# An antibody Fv against a DUF3077 domain-containing protein

The target, a DUF3077 domain-containing protein from Pseudomonas resinovorans NBRC 106553: MHHPPFIPAHHPATLRPLPYPAQPHGDVLFLNPHASAANLFDTAQQRMAALGDLLHCLENSSSHSLLPEETARVAAALGLLLAEARVLFEAAYERAREEAQANDCHRP

The starting Fv, numbered sequentially along each chain: VH: QVQLQQSGAELVKPGASVKLSCKASGYTFDLKFMQWVKQRPGQGLEWIGEINPYSGNTNYNQKFKGKATLTVDTSSSTAYMQLSSLTSEDSAVYYCANISLSYAYWGQGTTLTVSS VL: DVVMTQTPLSLPVSLGDQASISCRSSQSFYDLFPVDPLHWYLQKPGQSPKLLIYKATNRDSGVPDRFSGSGSGTDFTLKISRVEAEDLGVYFCSQLGLTSLTFGGGTKLEIK

Structure prediction before any mutation:
């Protein structure tokens, strides 16, 4: 692990690991502390859209049944999308609280 | 573990000012908002305001604008609340707290008595 | 400006009873962010408030499973399945807004 000389804010020690879902292999995934509330929100919505698309596909499958192991794999994938979307929405909320303070003196 | 240690009880006269302190330990001070809360004897909890230690920016309950001033000293990991023009209505226990989406840590409270 | 309405103000119970406490908020944050920033606390006499439930439904570490939170949007409920003596005290809810924090008026849980 190393950090570029002129991007010190992206050093791994300054990043926050995702608090959820649980990371069974240690802290591999991190939140960018400089991401805007809007970017975090849009990223969360992307996960929700993917989740919705997969559920729609499953709902419209009239001729298929899943094997037990396929069901478990699909459920795990849906669970990951949901968990990441939740984490990102919460991060967006916390970031929005910070951004609202920064904008107080500019409100009409 | 997060600890918020508040300054000791205060007995002051009406019209004076007081500055209460809240020293934080067990976390990086800049990463958590500091909340201040008032509780009169036998009464509920009343939010005074909050400060972001990273930026110094504050939000106040409108009721406490002009009464309370929130500041921080990041070098000592300490938050402060100054209360001005004290009256008997300001006699209460005052708490500092870190409150966010996934946690709430409370100081032990500081009792302020305003008496002539 | 958020208003939190907490009911009842006093809740007399016998030990072992189920208890239910309600908080209603004048503002929902769920439609803008799918997050319910609502917390429940217990304050015992002479003590600071202690967090029980965060984000409406999540028990804080060490909180017994007889405590459960439910609800979303504007209507929230705290339930205690079997009240024990250590559960007596005043319960508060709070909602963490973007620029504010609002507490409910409190519910005193006491032996009848």
């Amino acid at each position: 692990m190393h950090h570029p000389p002129f991007i010190p804010a992206h050093h791994p020690a300054t990043l926050r690991p995702l608090p959820y879902p649980a990371q069974p292999h240690g802290d591999v995934l991190f939140l960018n502390p400089h991401a805007s509330a809007a970017n975090l929100f849009d990223t969360a919505q992307q996960r929700m859209a993917a989740l919705g698309d997969l559920l729609h596909c499953l709902e419209n499958s009239s001729s298929h049944s899943l094997l037990p192991e396929e069901t478990a794999r699909v459920a795990a994938a849906l669970g990951l999308l949901l968990a990441e979307a939740r984490v990102l929405f919460e991060a967006a909320y916390e970031r929005a609280r910070e951004e609202a303070q920064a904008n107080d003196c500019h409100r009409p | 573990q997060v600890q918020l240690q508040q300054s000791g009880a205060e007995l002051v006269k009406p019209g004076a000012s007081v500055k209460l302190s809240c020293k934080a330990s067990g976390y990086t001070f800049d990463l958590k908002f500091m909340q201040w809360v008032k509780q009169r004897p036998g009464q509920g909890l009343e939010w005074i305001g909050e400060i972001n230690p990273y930026s110094g920016n504050t939000n106040y309950n409108q009721k406490f604008k002009g009464k309370a001033t929130l500041t921080v000293d990041t070098s000592s990991s300490t938050a402060y609340m100054q209360l001005s023009s004290l009256t008997s209505e300001d006699s209460a226990v005052y708490y500092c707290a870190n409150i966010s989406l996934s946690y709430a840590y409370w100081g032990q409270g500081t009792t302020l008595t305003v008496s002539s | 400006d958020v208003v939190m309405t907490q009911t009842p103000l006093s809740l007399p119970v016998s030990l072992g009873d189920q208890a239910s406490i309600s908080c209603r908020s004048s503002q929902s944050f769920y439609d803008l962010f799918p997050v319910d920033p609502l917390h429940w606390y217990l304050q015992k006499p002479g003590q600071s408030p202690k967090l029980l439930i965060y984000k409406a439904t999540n028990r804080d570490s060490g909180v017994p499973d007889r405590f459960s939170g439910s609800g979303s949007g504007t209507d929230f409920t705290l339930k205690i399945s079997r009240v024990e003596a250590e559960d007596l005290g005043v319960y508060f809810c709070s909602q963490l807004g973007l620029t504010s924090l609002t507490f409910g008026g409190g519910t005193k849980l006491e032996i009848k």

Every structure and effect here comes from comparing computed predictions, and none is measured.

## CDR-L1 and CDR-H3

Problem: With the starting design as the template, does swapping VL valine 35 to tyrosine sacrifice predicted binding strength?

Solution: Yes, a great deal. VL Val35 packs against target Phe89 and Glu90, whereas the candidate has no reliable pose. The much larger ring probably does not fit there.

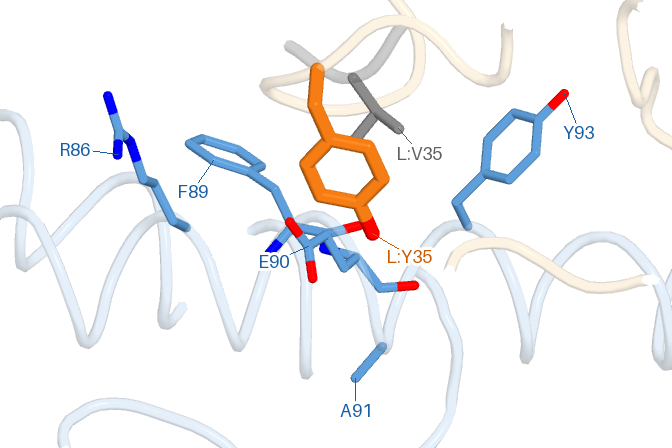
VL valine 35 to tyrosine, overlaid on the earlier pose near target Phe89, Glu90 and Tyr93, with the old side chain gray, the new one orange and target residues blue. The close-ups each come from a single predicted structure, whose polar contacts are dashed; a bond that most other predictions lack is treated as absent in the text.

Problem: Is the VL phenylalanine 33 to isoleucine candidate predicted to bind worse than the template?

Solution: Yes, far worse. The ring lies against target Phe41, Ala92, Tyr93 and Ala96, and with isoleucine the placement becomes uncertain. A small branched side chain may cover too little of this hydrophobic patch.

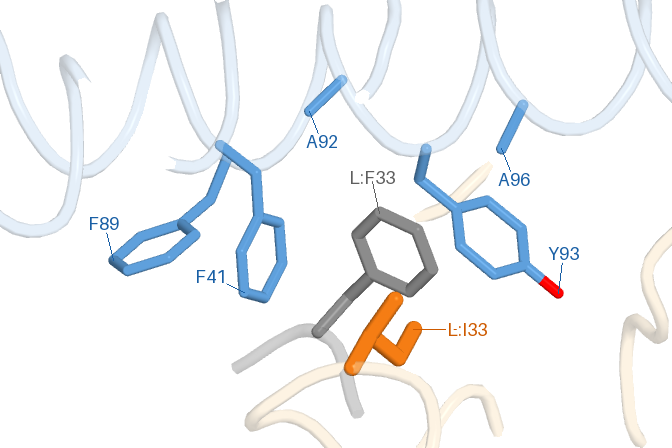
VL phenylalanine 33 to isoleucine, with target Phe41, Ala92, Tyr93 and Ala96.

Problem: Would VH serine 100 to proline, with VH leucine 101 to methionine, help or hurt the modelled interaction?

Solution: It hurts, and no dependable pose emerges. In the template, VH Ser100 hydrogen-bonds to target Glu94, while VH Leu101 rests on target Glu90, Tyr93 and Glu94. Proline cannot donate that bond and methionine is more flexible, so either could be responsible.

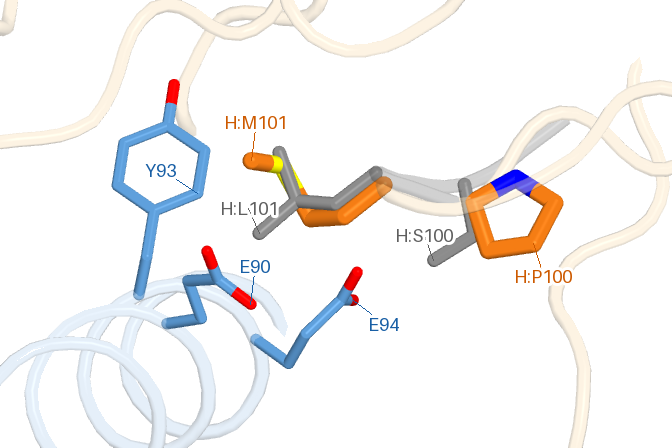
VH serine 100 to proline and leucine 101 to methionine, overlaid on the earlier pose near target Glu90, Tyr93 and Glu94.

Problem: Would VH leucine 101 to aspartate, with VL proline 34 to threonine, be expected to mature affinity?

Solution: No, predicted affinity erodes sharply, and the pose is unresolved. Aspartate brings negative charge toward target Glu90 and Glu94, while threonine replaces a rigid proline touching target Phe89. Repulsion is plausible, but neither swap is tested alone.

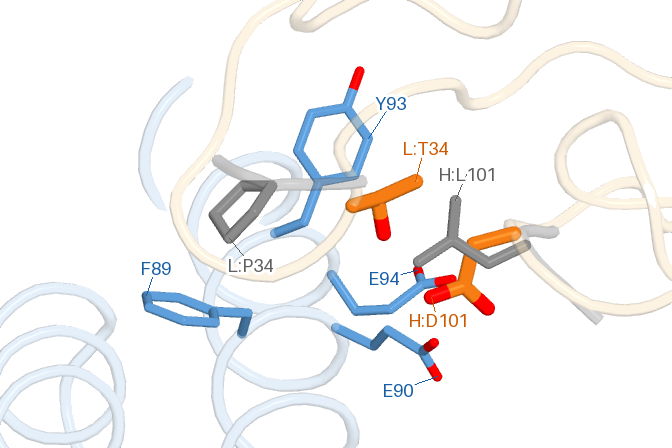
VH leucine 101 to aspartate and VL proline 34 to threonine, overlaid on the earlier pose near target Phe89, Glu90 and Glu94.

Problem: Does VL proline 34 to phenylalanine sacrifice predicted binding strength?

Solution: No, strength improves. Of the target's residues, proline contacts only Phe89, whereas phenylalanine also reaches Phe41. Bridging two aromatic rings probably buries more hydrophobic surface. This candidate becomes the template.

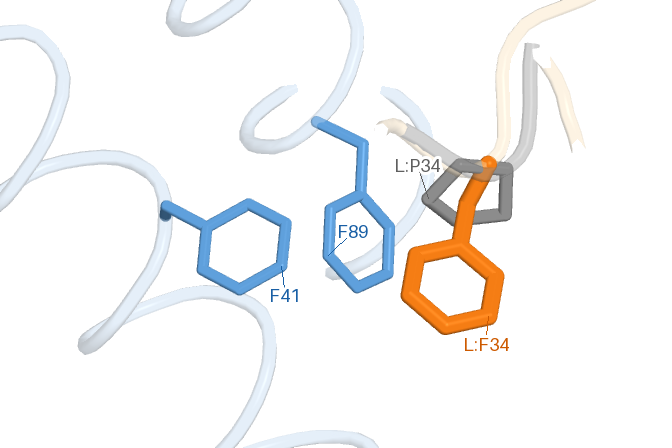
VL proline 34 to phenylalanine, with target Phe41 and Phe89.

## CDR-L3 and the surrounding loops

Problem: Is the candidate with VH tyrosine 54 to phenylalanine and VL leucine 98 to aspartate predicted to bind worse than the template?

Solution: Yes, much worse, with no trustworthy pose. VH Tyr54, which touches target His11, loses only its hydroxyl. VL Leu98, which packs against target Tyr93, Ala96 and Arg97, trades hydrophobic bulk for charge. That seems the likelier cause, though the pairing leaves it unproven.

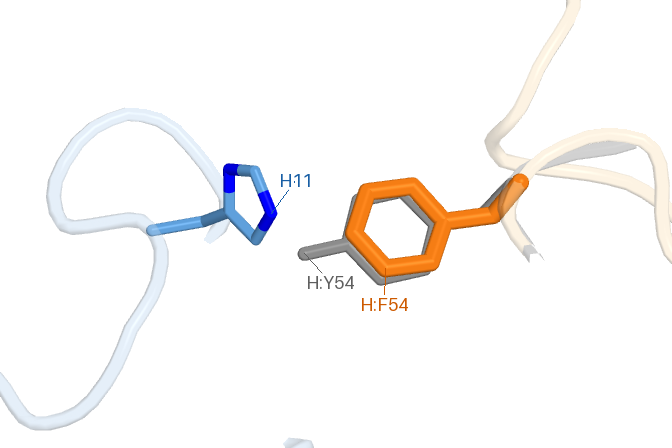
VH tyrosine 54 to phenylalanine, overlaid on the earlier pose near target His11.

Problem: Would VL glycine 97 to aspartate help or hurt the modelled interaction?

Solution: It hurts badly. The glycine's backbone hydrogen-bonds to target Arg97, and although an acid might seem to suit arginine, the candidate cannot be placed reliably. The loop may prefer glycine's compactness or flexibility.

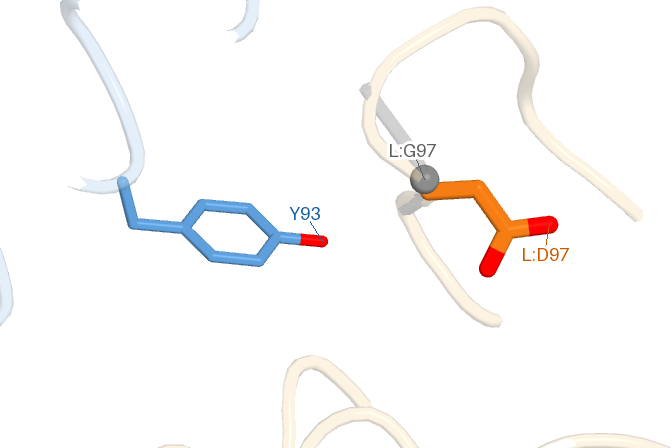
VL glycine 97 to aspartate, with target Tyr93.

Problem: Would VL glycine 97 to aspartate be expected to mature affinity alongside VL valine 35 to isoleucine?

Solution: No, predicted affinity erodes, though less than with aspartate alone. VL Asp97 keeps the backbone bond, and VL Ile35 adds target Tyr93 to valine's contacts, perhaps softening the loss. However, VL Phe34 leaves target Phe41, and VL Leu98 leaves target Ala96 and Arg97.

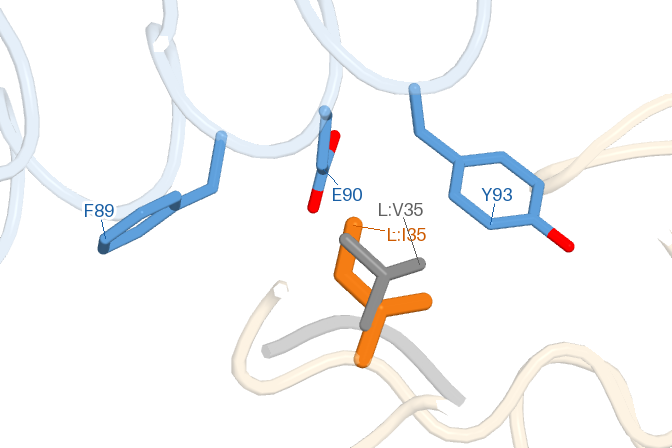
VL valine 35 to isoleucine, with target Phe89, Glu90 and Tyr93.

Problem: Do VH leucine 31 to glutamine and VH tyrosine 54 to arginine together sacrifice predicted binding strength?

Solution: No, strength improves, and both swaps enter the template. The leucine grazes target Thr14 and Arg16, and the tyrosine rests on target His11. Neither replacement makes a lasting contact, and VL Leu98 stops packing against target Arg97, so the contacts do not explain the gain.

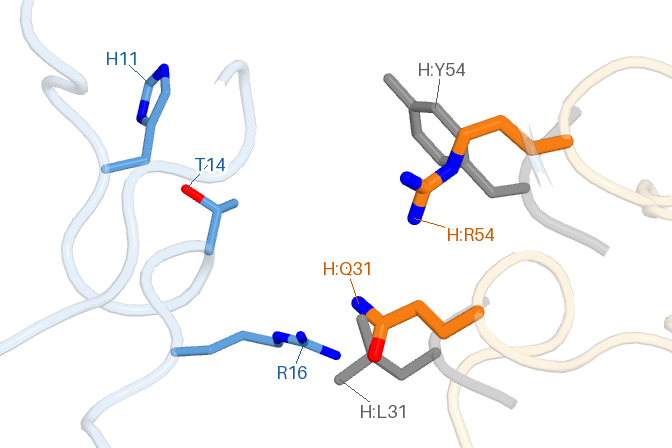
VH leucine 31 to glutamine and tyrosine 54 to arginine, with target His11, Thr14 and Arg16.

Problem: Is the candidate with VL phenylalanine 33 to leucine and VL leucine 98 to glycine predicted to bind worse than the template?

Solution: Yes, far worse, and its pose is uncertain. Both original side chains lie against target Tyr93, and VL Leu98 also covers target Ala96. Shrinking both probably strips away too much packing.

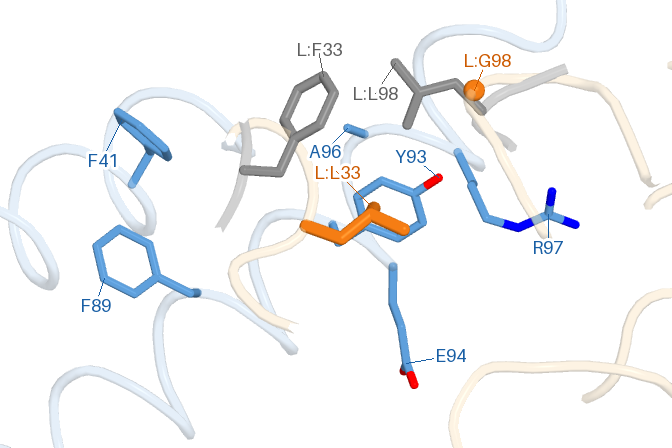
VL phenylalanine 33 to leucine and leucine 98 to glycine, overlaid on the earlier pose near target Phe41, Tyr93 and Ala96.

## CDR-H2 and CDR-L3

Problem: Would VH glycine 56 to lysine help or hurt the modelled interaction?

Solution: Neither, really, so the template stays. The position has no persistent target contact before or after, and the lysine probably faces solvent.

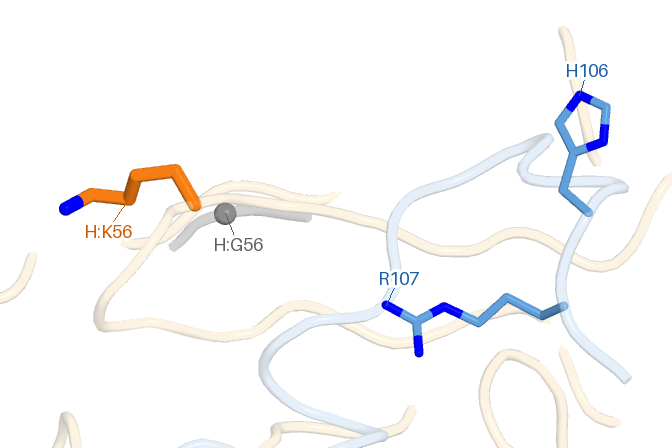
VH glycine 56 to lysine, with target His106 and Arg107.

Problem: Would VH serine 55 to proline, with VH threonine 58 to valine, be expected to mature affinity?

Solution: No, predicted affinity stays about flat, and neither swap is kept. VH position 55 still has no stable contact. The threonine brushes target Gln101 and Asp104, and valine only Gln101, so little seems at stake.

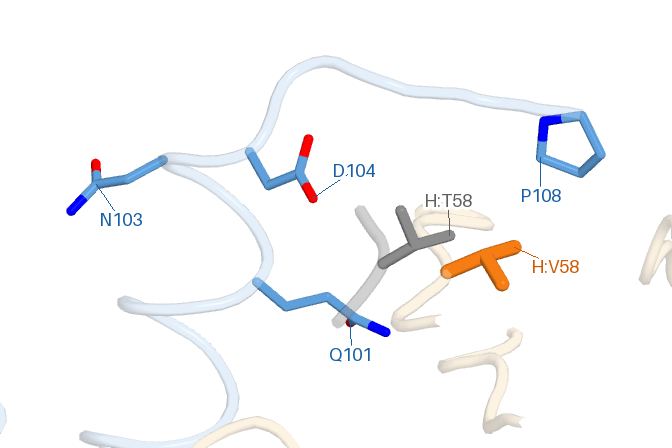
VH threonine 58 to valine, with target Gln101 and Asp104.

Problem: Do VH asparagine 52 to histidine and VL leucine 98 to tryptophan together sacrifice predicted binding strength?

Solution: Yes, heavily. Histidine turns a glancing contact with target Glu98 into packing and a hydrogen bond. Tryptophan still covers target Tyr93 and Ala96 but loses leucine's backbone bond to that tyrosine.

The pose shifts, pulling VL Phe34 off target Phe41 and VL Val35 off target Phe89 and Tyr93. VH Arg54 gains a bond to target His34, but VH Lys32 nears the like-charged target Arg16. The losses apparently outweigh the new bonds.

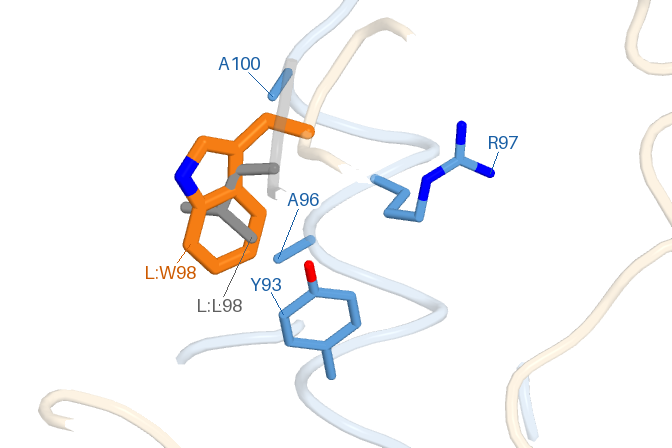
VL leucine 98 to tryptophan, with target Tyr93, Ala96 and Arg97.

## The third and first loops of each chain

Problem: Is the VH serine 100 to tyrosine candidate predicted to bind worse than the template?

Solution: Yes, it is worse. Serine only skims target Glu94 in this template. Tyrosine packs against that glutamate, and the VH Leu101 backbone gains a bond to it. Yet VL Phe34 loses target Phe41, suggesting that bulk here disturbs packing elsewhere.

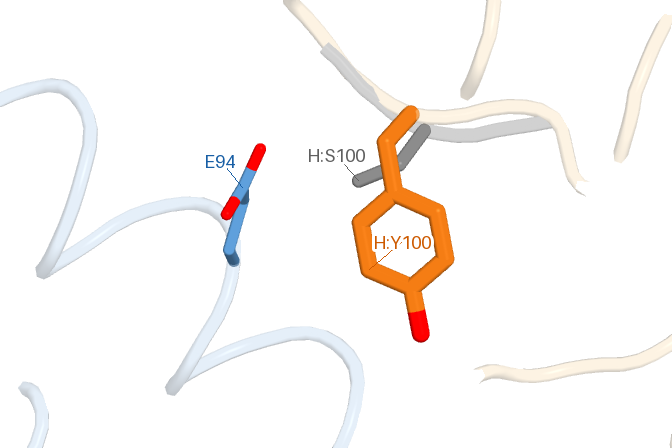
VH serine 100 to tyrosine, with target Glu94.

Problem: Would VL leucine 96 to phenylalanine, with VL threonine 99 to isoleucine, help or hurt the modelled interaction?

Solution: It hurts greatly. VL position 96 keeps its backbone bond to target Tyr93 and its packing against target Arg97, and VL position 99 still grazes target Ala100. VH Ser100 even regains its bond to target Glu94.

However, VH Phe33 loses target Arg97, VL Phe34 loses target Phe41, and VL Val35 loses target Tyr93. The larger side chains may unsettle neighboring loops.

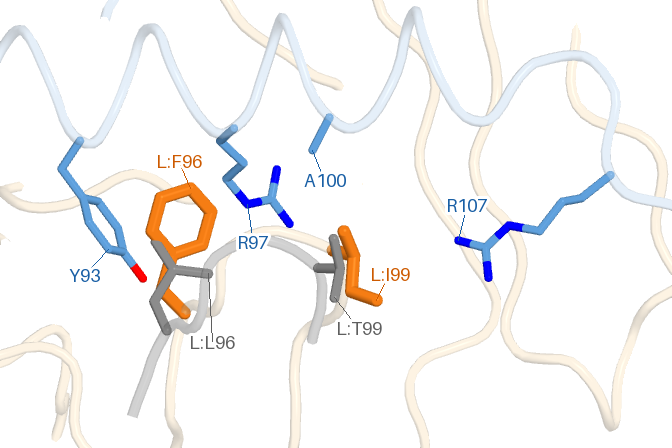
VL leucine 96 to phenylalanine and threonine 99 to isoleucine, with target Tyr93, Arg97 and Ala100.

Problem: Would VH phenylalanine 29 to glutamate, with VL leucine 32 to glutamine, be expected to mature affinity?

Solution: Yes, predicted affinity matures, and both swaps are kept. Glutamate lightly touches target Met1 and Arg16, where phenylalanine has no regular contact. Glutamine, like leucine, just brushes target Phe41.

The pose shifts and engages the target's N-terminal tail. VH Ala24 meets target Pro5, VH Tyr27 meets target His2, and VH Thr28 pairs backbones with target His3. Removing a normally buried ring may make room for the tail, though neither swap can be credited alone.

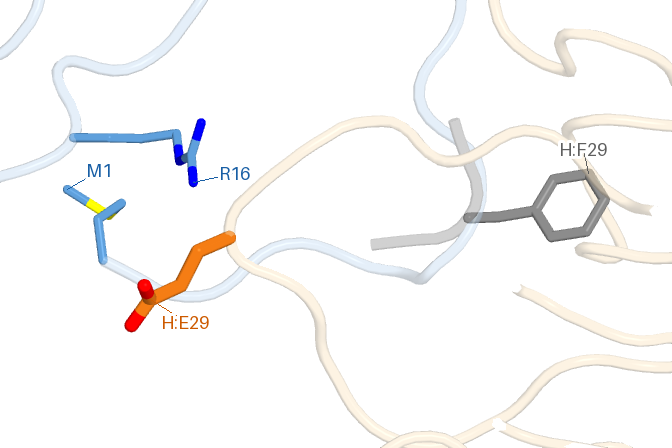
VH phenylalanine 29 to glutamate, with target Met1 and Arg16 and the old binder overlaid on the new pose.

## What the target wants

This candidate is the best overall and is predicted to bind far better than the start, with moderate confidence in its interface. It carries VL Gln32 and Phe34 with VH Glu29, Gln31 and Arg54.

The final sequence: VH: QVQLQQSGAELVKPGASVKLSCKASGYTEDQKFMQWVKQRPGQGLEWIGEINPRSGNTNYNQKFKGKATLTVDTSSSTAYMQLSSLTSEDSAVYYCANISLSYAYWGQGTTLTVSS VL: DVVMTQTPLSLPVSLGDQASISCRSSQSFYDQFFVDPLHWYLQKPGQSPKLLIYKATNRDSGVPDRFSGSGSGTDFTLKISRVEAEDLGVYFCSQLGLTSLTFGGGTKLEIK

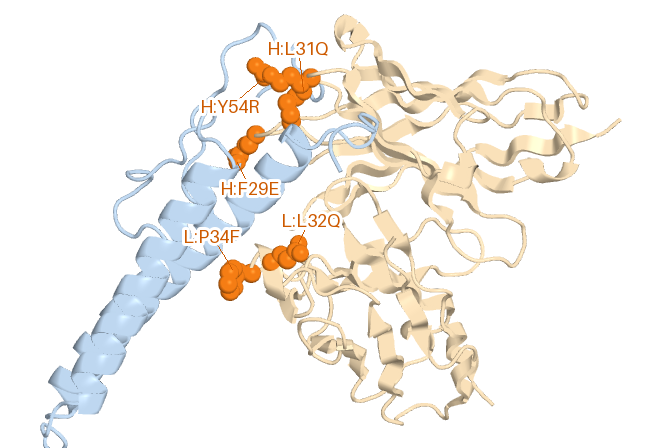
The final complex, with the target pale blue, the binder pale orange and side chains that differ from the start as orange spheres.

The predictions favor hydrophobic packing around target Phe89 and Tyr93: aromatic rings at VL 33 and 34, a compact branched side chain at VL 35, and leucines at VL 96, VL 98 and VH 101. Glycine at VL 97 and a small side chain at VH 100 also fare best. Complementary charges border this patch, with VL Lys55 meeting target Glu90 and VH Glu50 meeting target Arg97.

In the final model, target Phe6 nestles against VH Met34, Pro53 and framework residues. Polar side chains hold the tail's backbone, VH Gln31 at target Ile7 and VH Arg54 at target Ala9 and His11, while VH Asp30 forms a salt bridge with target Arg16. VH positions 55, 56 and 58 appear tolerant.

The predictions disfavor large rings at VL 35 or VH 100, a smaller side chain at VL 33, and aspartate at VL 97. Paired swaps also caution against acids at VL 98 or VH 101 and extra bulk in CDR-L3. Above all, they favor keeping VL Phe34 against target Phe41, since candidates that gain contacts elsewhere while losing this one consistently fare worse.